# Side-chain substitutions in a minibinder against a cytochrome c family protein

A lone tryptophan stands out among the loops and histidine-rich helical segments that form the binding site on the target, a mono/diheme cytochrome c family protein from Alphaproteobacteria. Its partner here is a helical minibinder of 69 residues. However plausible they appear, all structures and binding effects described below are computed, not measured.

Target sequence, possibly one domain of the protein: MRLALALALVAGPALGEGLLPYEDAERVAEGRALYAENCASCHGADLEGEPDWQTPDAEGYLPAPPHDETGHTWHHPDPLLVRIVTEGTEAIVGGDYRSTMIGFGDILSEEEILNVLAYIKSTWPDEIRKMHDEMNARASGG

Starting binder: PFTEEDVREVLEELIRKAEEIAGEPVPDPDWYEERLRKIRRQARAEGLSPEEIRRRLKRAFISLMFGLN

A model of the two together, with the target as the first chain:
């Protein structure tokens, strides 16, 4: 009896290059649909966020921020982005912090969350994506 | 009273904690300071106590920094 261990030749992205498949057209297209269904009502169909998103409301909550280059989404490495969307900001920050954005881990699969984030990243200017890629390389290689 | 100097002290603490969570430096700390100073002025005009102002600044910083609120 021969046990042949076949090494899979098609590996995903190299370690340290990020988790978001923003160059995969099919996954980006799925991410766009998921974004429209789950995110756009708050973050905007054009990723522009809500008006006055930097100003707290009467209860002290900020409106939904943009996911385009004018927001701060691209400032975070991929593992943190996935964690924020999966768990929600309350779980990450802890303590008495409260947020109106729920975690999506019970609603979307991990793959679906990656596709949403891939769609978001796919919309950024090339310069912003390059800066974000460098951040991911630093976070994983550092 | 909650002063503009208190904003800087609160911001320094928030940056330190956020960098521990994110594993990366907070980008452009002056941008955050400008926003928090504006929020403090509005909160004072609304009559909020120093403790309520601090809580509002903490919430705003976290929301601005982590971007997915």
């Amino acid at each position: 009896m021969r046990l042949a261990l076949a090494l899979a030749l098609v590996a995903g992205p190299a370690l340290g290059e990020g988790l978001l498949p923003y160059e995969d057209a099919e996954r980006v297209a799925e991410g766009r649909a998921l974004y429209a269904e789950n995110c756009a009502s708050c973050h905007g169909a054009d990723l522009e966020g809500e008006p006055d998103w930097q100003t707290p409301d009467a209860e002290g909550y900020l409106p939904a921020p943009p996911h385009d280059e004018t927001g701060h989404t691209w400032h975070h490495p991929d593992p943190l982005l996935v964690r924020i969307v999966t768990e929600g900001t309350e779980a990450i920050v802890g303590g008495d912090y409260r947020s109106t954005m729920i975690g999506f881990g019970d609603i979307l699969s991990e793959e679906e969350i990656l596709n949403v984030l891939a769609y978001i990243k796919s919309t950024w200017p090339d310069e912003i994506r390059k800066m974000h890629d460098e951040m991911n390389a630093r976070a994983s290689g550092g | 009273p909650f002063t503009e100097e208190d904003v800087r002290e609160v911001l320094e603490e928030l940056i330190r904690k956020a960098e521990e969570i994110a594993g990366e430096p907070v980008p452009d700390p002056d941008w955050y300071e400008e926003r928090l100073r504006k929020i403090r002025r509005q909160a004072r005009a609304e009559g909020l106590s120093p403790e309520e102002i601090r809580r509002r600044l903490k919430r705003a910083f976290i929301s601005l920094m982590f971007g997915l609120n």

Each trial is compared with the current lead, which is initially the starting binder. All substitutions are in the binder.

## p.Arg35Phe

The substitution p.Arg35Phe gives a poorer predicted binder. Arg35, in the binder's second helix, hydrogen-bonds to target Gln54, which a phenylalanine side chain cannot do. That loss may explain the result, although the variant has no reliable placement on the target.

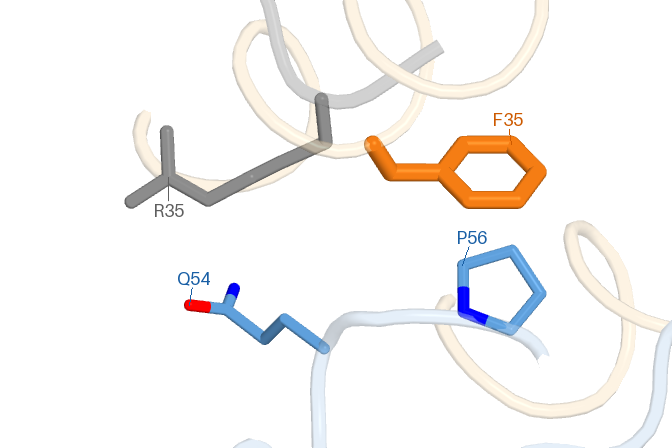
The p.Arg35Phe site, with the old side chain in gray, the new one in orange, and target Gln54 and Pro56 in blue. Each close-up shows one of several predicted models, with close polar atoms joined by dashes; the discussion ignores those that don't recur across predictions.

## p.Tyr32Leu/p.Leu68His

With p.Tyr32Leu/p.Leu68His, predicted affinity falls. In the current lead, Tyr32 of helix 2 rests against target His72, while Leu68 in the C-terminal tail lies among target His67, Thr73, Ile84 and Met101. A polar histidine may suit this partly hydrophobic pocket poorly, but the new contacts are uncertain and either substitution could be responsible.

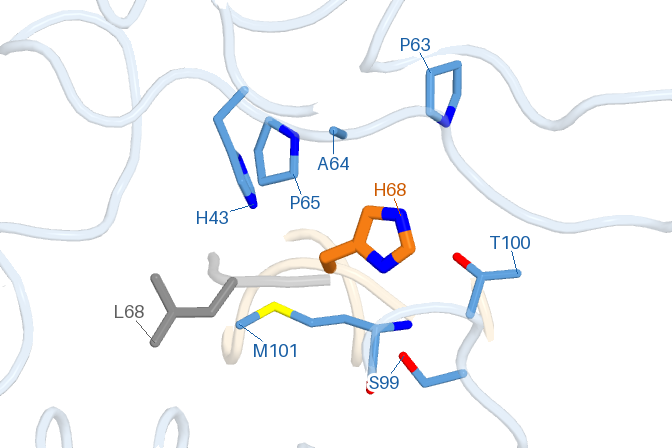
The p.Leu68His substitution, overlaid on the earlier pose, near target His43, Pro65 and Met101.

## p.Leu64Ile/p.Asn69Val

The pair p.Leu64Ile/p.Asn69Val is predicted to be damaging. Binder Leu64, in helix 3, fits against target Trp53, Gln54 and Leu62, and its backbone hydrogen-bonds to target His72. The binder's terminal Asn69 hydrogen-bonds to target Ser99. Isoleucine branches closer to the backbone and valine lacks an amide, so both could disturb the fit, though no dependable complex emerges to show how.

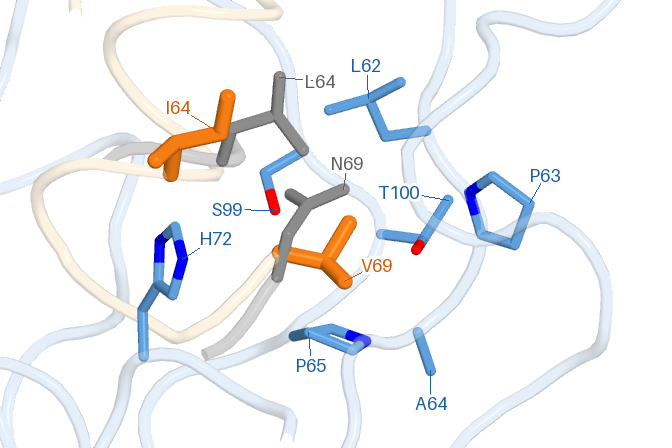
The p.Leu64Ile/p.Asn69Val pair with target Leu62, Pro65, His72 and Ser99.

## p.Tyr32Thr/p.Ser63Leu

Predicted affinity falls with p.Tyr32Thr/p.Ser63Leu. Threonine removes the ring that meets target His72, and leucine removes the helix 3 hydroxyl that hydrogen-bonds to target Tyr97 beside target Leu62. The variant's binding mode is unresolved, and the effects cannot be separated.

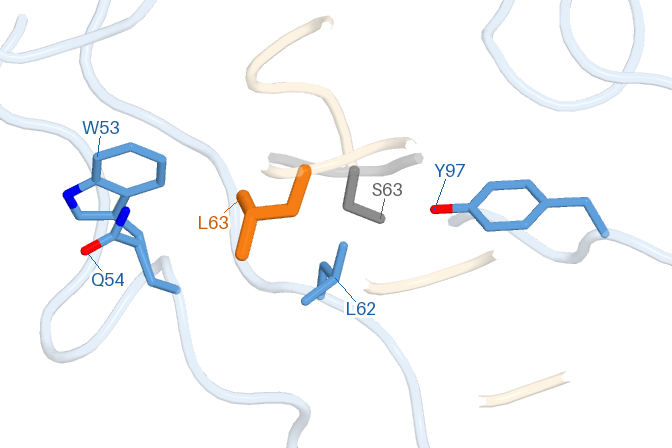
The p.Ser63Leu site beside target Trp53, Leu62 and Tyr97.

## p.Ala22Ile/p.Arg59Lys

The combination p.Ala22Ile/p.Arg59Lys is predicted to be tolerated, without displacing the current lead. In helix 1, isoleucine settles against target Leu80, which alanine only grazes. In helix 3, lysine keeps arginine's hydrogen bond to the target Glu59 backbone and its contact with target Tyr61, and also reaches target Gly60 and Tyr97. Packing is gained elsewhere too, but losses that include the salt bridge from binder Lys58 to target Asp96 may offset the gains.

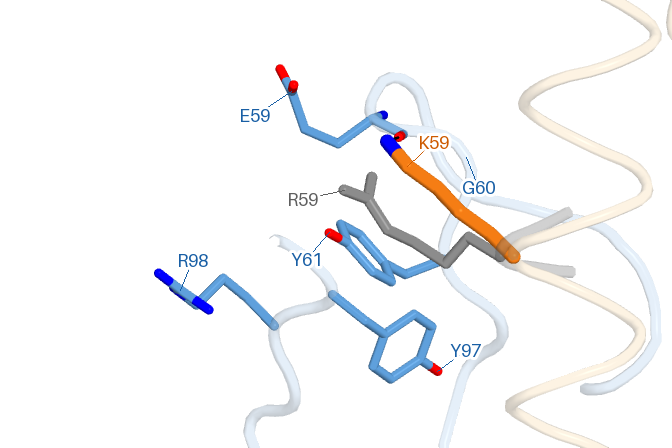
The p.Arg59Lys site with target Glu59, Gly60, Tyr61 and Tyr97.

## p.Ala60Leu

On its own, p.Ala60Leu is predicted to be damaging. Binder Ala60, in helix 3, just brushes target Leu62. The leucine variant cannot be placed with confidence, so a lack of room for the larger side chain is only an inference.

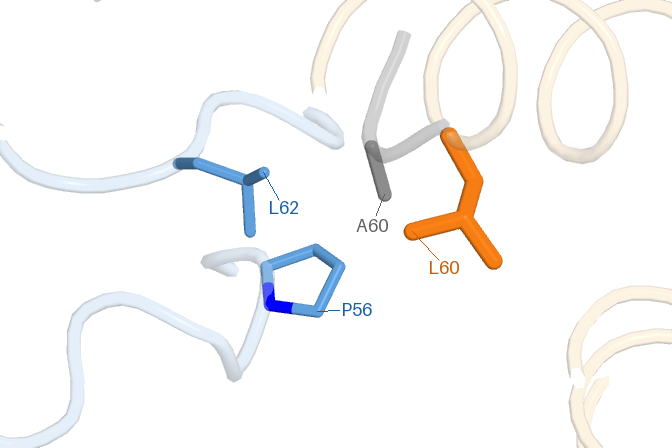
The p.Ala60Leu site near target Pro56 and Leu62.

## p.Glu24Leu/p.Ala60Ile

The p.Glu24Leu/p.Ala60Ile variant is a poorer predicted binder. Glu24, in the binder loop after helix 1, makes only glancing contact with target Pro77, Met135 and Ala139. The new arrangement is uncertain. Crowding at binder position 60 would fit both this trial and the preceding one, although the loop substitution may contribute.

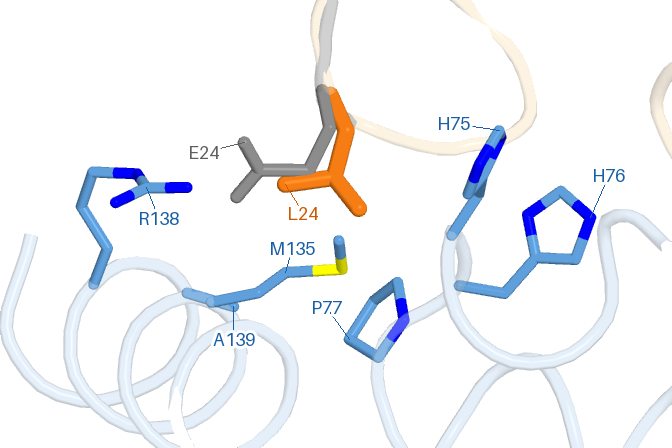
The p.Glu24Leu substitution, superposed on the earlier pose, near target Pro77, Met135 and Ala139.

## p.Leu68Met

With p.Leu68Met, predicted affinity rises, and the variant becomes the current lead. Methionine retains leucine's contacts with target His67, Ile84 and Met101 but gives up target Thr73. The contacts alone do not explain the gain. An unbranched, flexible side chain may simply conform better to the pocket while remaining hydrophobic.

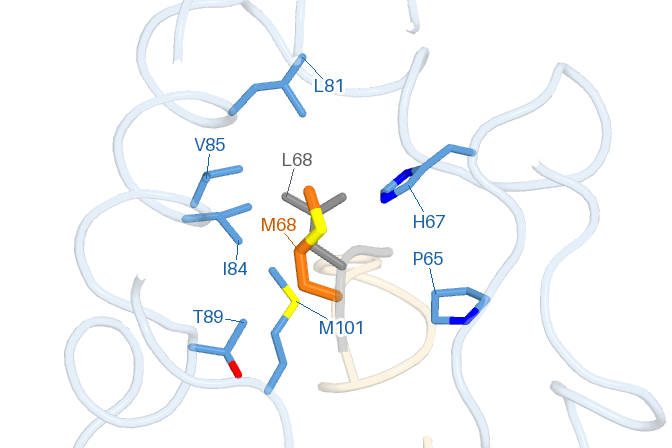
The p.Leu68Met site among target His67, Ile84, Val85 and Met101.

## p.Glu24Met/p.Arg59Asn

Predicted affinity is essentially unchanged by p.Glu24Met/p.Arg59Asn, and neither substitution is kept. Binder Glu24 now lies against target Pro77, and methionine extends that contact to target Met135. At binder position 59, asparagine moves the hydrogen bond from the backbone of target Glu59 to that of Gly60, and exchanges target Tyr61 for Tyr97. This target loop appears to accept polar partners of different lengths.

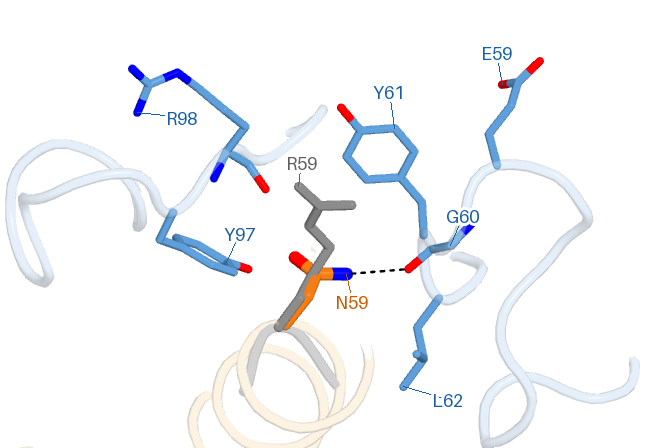
The p.Arg59Asn site with target Glu59, Gly60, Tyr61 and Tyr97.

## p.Glu24Val/p.Leu64Lys

The pair p.Glu24Val/p.Leu64Lys is predicted to be severely damaging. Valine replaces the glutamate beside target Pro77, and lysine introduces a charge where leucine covers target Trp53 and Leu62. Burying that charge is a plausible cause, but no trustworthy pose is obtained and valine's share is unknown.

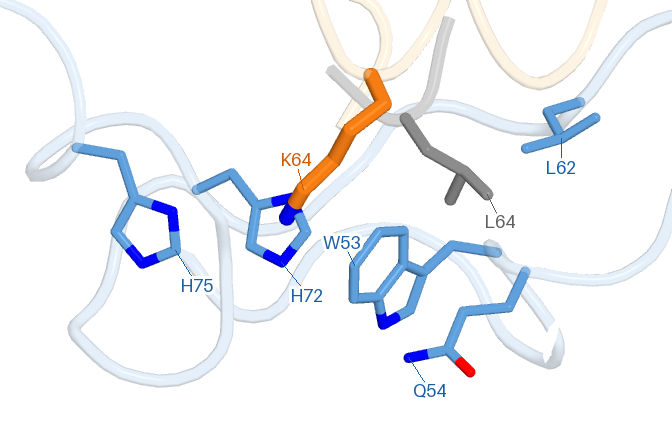
The p.Leu64Lys substitution, laid onto the earlier pose, beside target Trp53, Gln54, Leu62 and His72.

## p.Gly67Ala

The substitution p.Gly67Ala yields a better predicted binder and is carried forward with p.Leu68Met. Just beyond helix 3, glycine skims target His43, Pro65 and His67, and alanine adds similarly faint contacts with target His72 and Thr73. The methyl group may fill a little space, or it may restrict the backbone and so reduce the cost of ordering the tail.

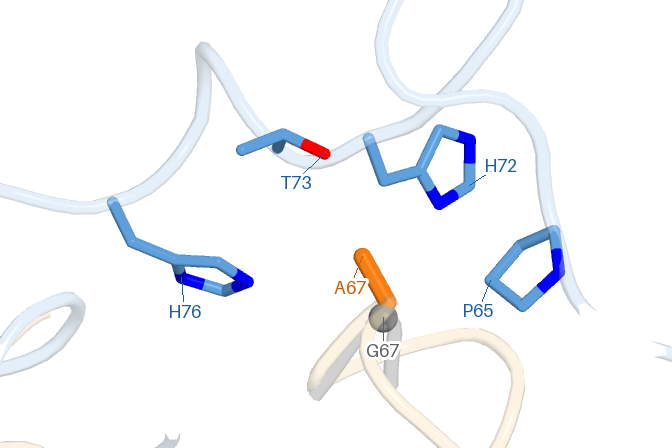
The p.Gly67Ala site near target Pro65, His72 and Thr73.

## p.Trp31Tyr/p.Met65Tyr

Together, p.Trp31Tyr/p.Met65Tyr are predicted to be advantageous, and both enter the current lead. In helix 2, binder Trp31 leans on target Gln54 and His72, whereas Tyr31 keeps the histidine contact and hydrogen-bonds to the glutamine. In helix 3, binder Tyr65 preserves methionine's packing and backbone hydrogen bond with target His76.

Nearby, binder Arg35 shifts its hydrogen bond to the backbone of target Gln54, and binder Tyr32 disengages from target His72. The reorganized bonding around the glutamine may underlie the gain, but the trial isolates neither substitution.

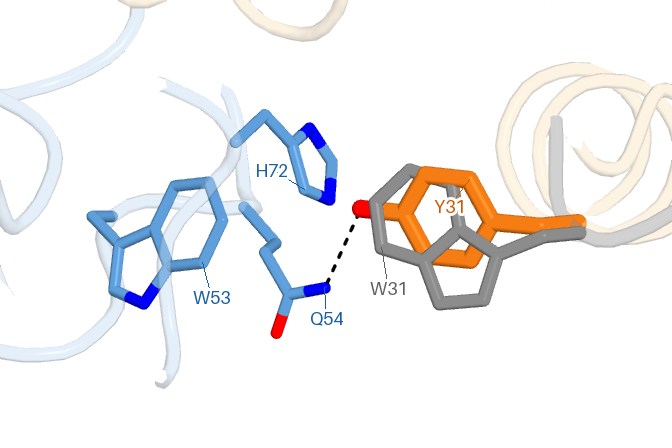
The p.Trp31Tyr site with target Trp53, Gln54 and His72.

## p.Tyr31Leu

Predicted affinity falls sharply with p.Tyr31Leu, so tyrosine stays. Leucine forms no hydrogen bond to target Gln54 and scarcely reaches target His72, and binder Arg35 loses its bond to the glutamine's backbone. Binder Tyr32 returns to the histidine, evidently without compensating. This single substitution suggests that the position needs an aromatic ring's reach, probably helped by a polar tip.

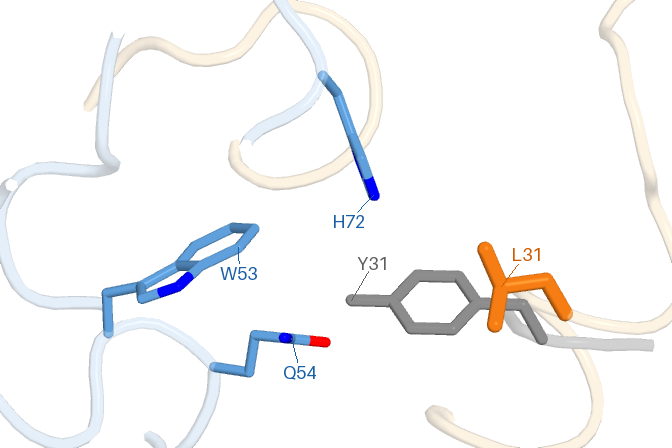
The p.Tyr31Leu site facing target Trp53, Gln54 and His72.

## p.Ile21Leu/p.Tyr31Thr

A far poorer predicted binder results from p.Ile21Leu/p.Tyr31Thr. In the current lead, Ile21 of helix 1 contacts target Ile92, and Tyr31 spans target Gln54 and His72. Threonine has a hydroxyl but is probably too short for that span, consistent with p.Tyr31Leu. The variant's orientation is uncertain, however, and an effect of p.Ile21Leu cannot be excluded.

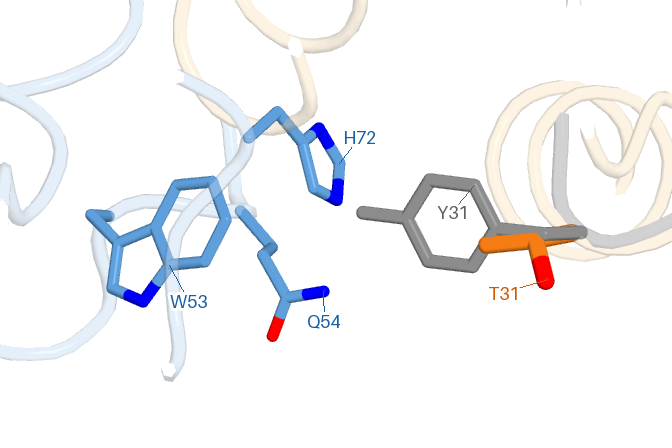
The p.Tyr31Thr substitution, overlaid on the earlier pose, with target Trp53, Gln54 and His72.

## p.Lys38Arg

The substitution p.Lys38Arg is predicted to be neutral and is not retained. Neither side chain makes a persistent contact with the target from this helix 2 position, and the positive charge is conserved.

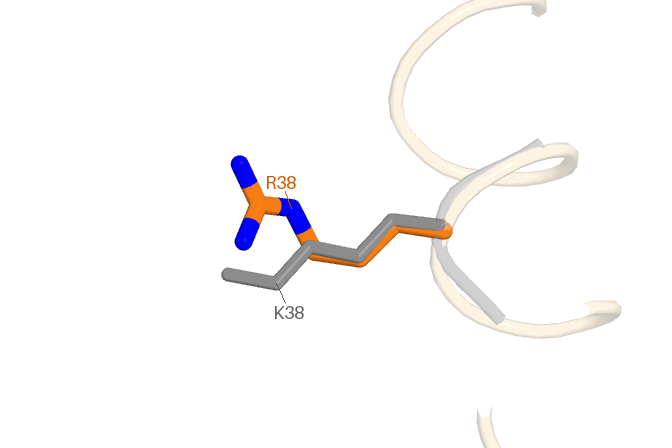
The p.Lys38Arg site, with no target residue close enough to be drawn.

## p.Arg56Phe/p.Ser63Asp

With p.Arg56Phe/p.Ser63Asp, predicted affinity rises, and both helix 3 substitutions are kept. Phenylalanine gives up arginine's hydrogen bond to the target Ala58 backbone and lies against target Glu59 as well as Gly60. Binder Ser63 at this stage only packs against target Leu62. Aspartate keeps that contact and restores the hydrogen bond to target Tyr97, a carboxylate being a good acceptor for a phenolic hydroxyl.

Contacts also shift elsewhere, with binder Met68 gaining packing against target His67 and Val85 and losing it against Thr89. Either substitution, or both, may account for the improvement.

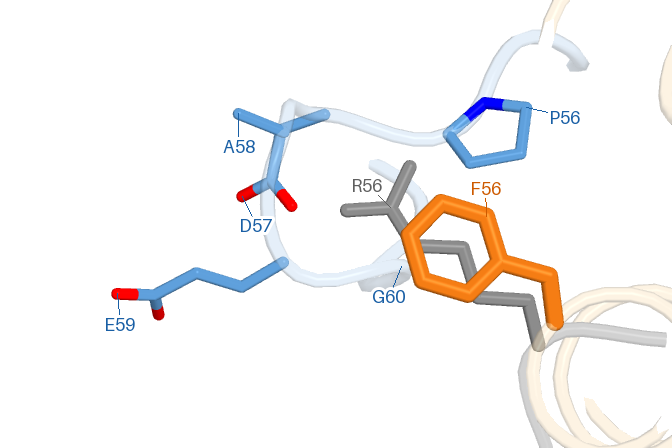
The p.Arg56Phe site beside target Ala58, Glu59 and Gly60.

## The resulting design

The best design overall carries p.Trp31Tyr/p.Arg56Phe/p.Ser63Asp/p.Met65Tyr/p.Gly67Ala/p.Leu68Met. It is a far better predicted binder than the starting design, and its interface is modelled with confidence.

Final binder: PFTEEDVREVLEELIRKAEEIAGEPVPDPDYYEERLRKIRRQARAEGLSPEEIRRFLKRAFIDLYFAMN

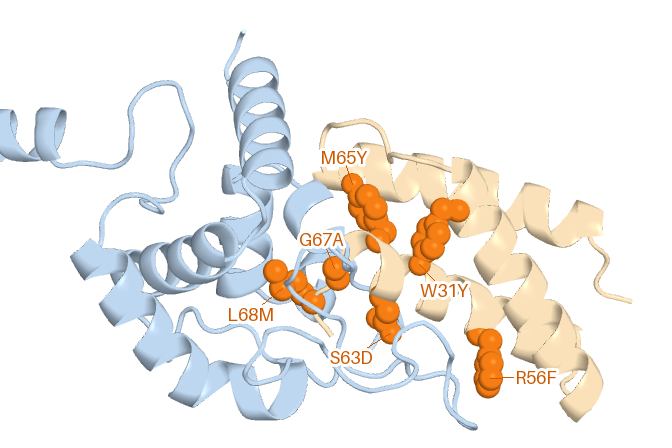
The final complex, with the target in pale blue, the binder in pale orange, and side chains that differ from the start as orange spheres.

## What the target asks of a binder

The predictions favor a hydrophobic center built from helix 3 and the tail. Binder Leu64 covers target Trp53 and Leu62, binder Ile62 and Phe66 meet target Val93, and binder Met68 occupies the pocket lined by target His67, Ile84, Val85 and Met101. Single substitutions support methionine over leucine at binder position 68 and alanine over glycine at 67.

Around this center, they favor well-placed polar groups: binder Tyr31 and Arg35 for target Gln54, binder Asp63 for target Tyr97, and binder Lys58 for target Asp96. Support for binder Phe56, Asp63 and Tyr65 comes only from paired substitutions, and Lys58, Ile62 and Phe66 are never varied. Binder positions 38 and 59 appear to tolerate other polar residues.

The predictions argue against shorter, nonaromatic side chains at binder position 31, phenylalanine at 35 and added bulk at 60. Less certainly, because the evidence comes from pairs, they also disfavor leucine at 63, a charged or β-branched residue at 64, and histidine at 68.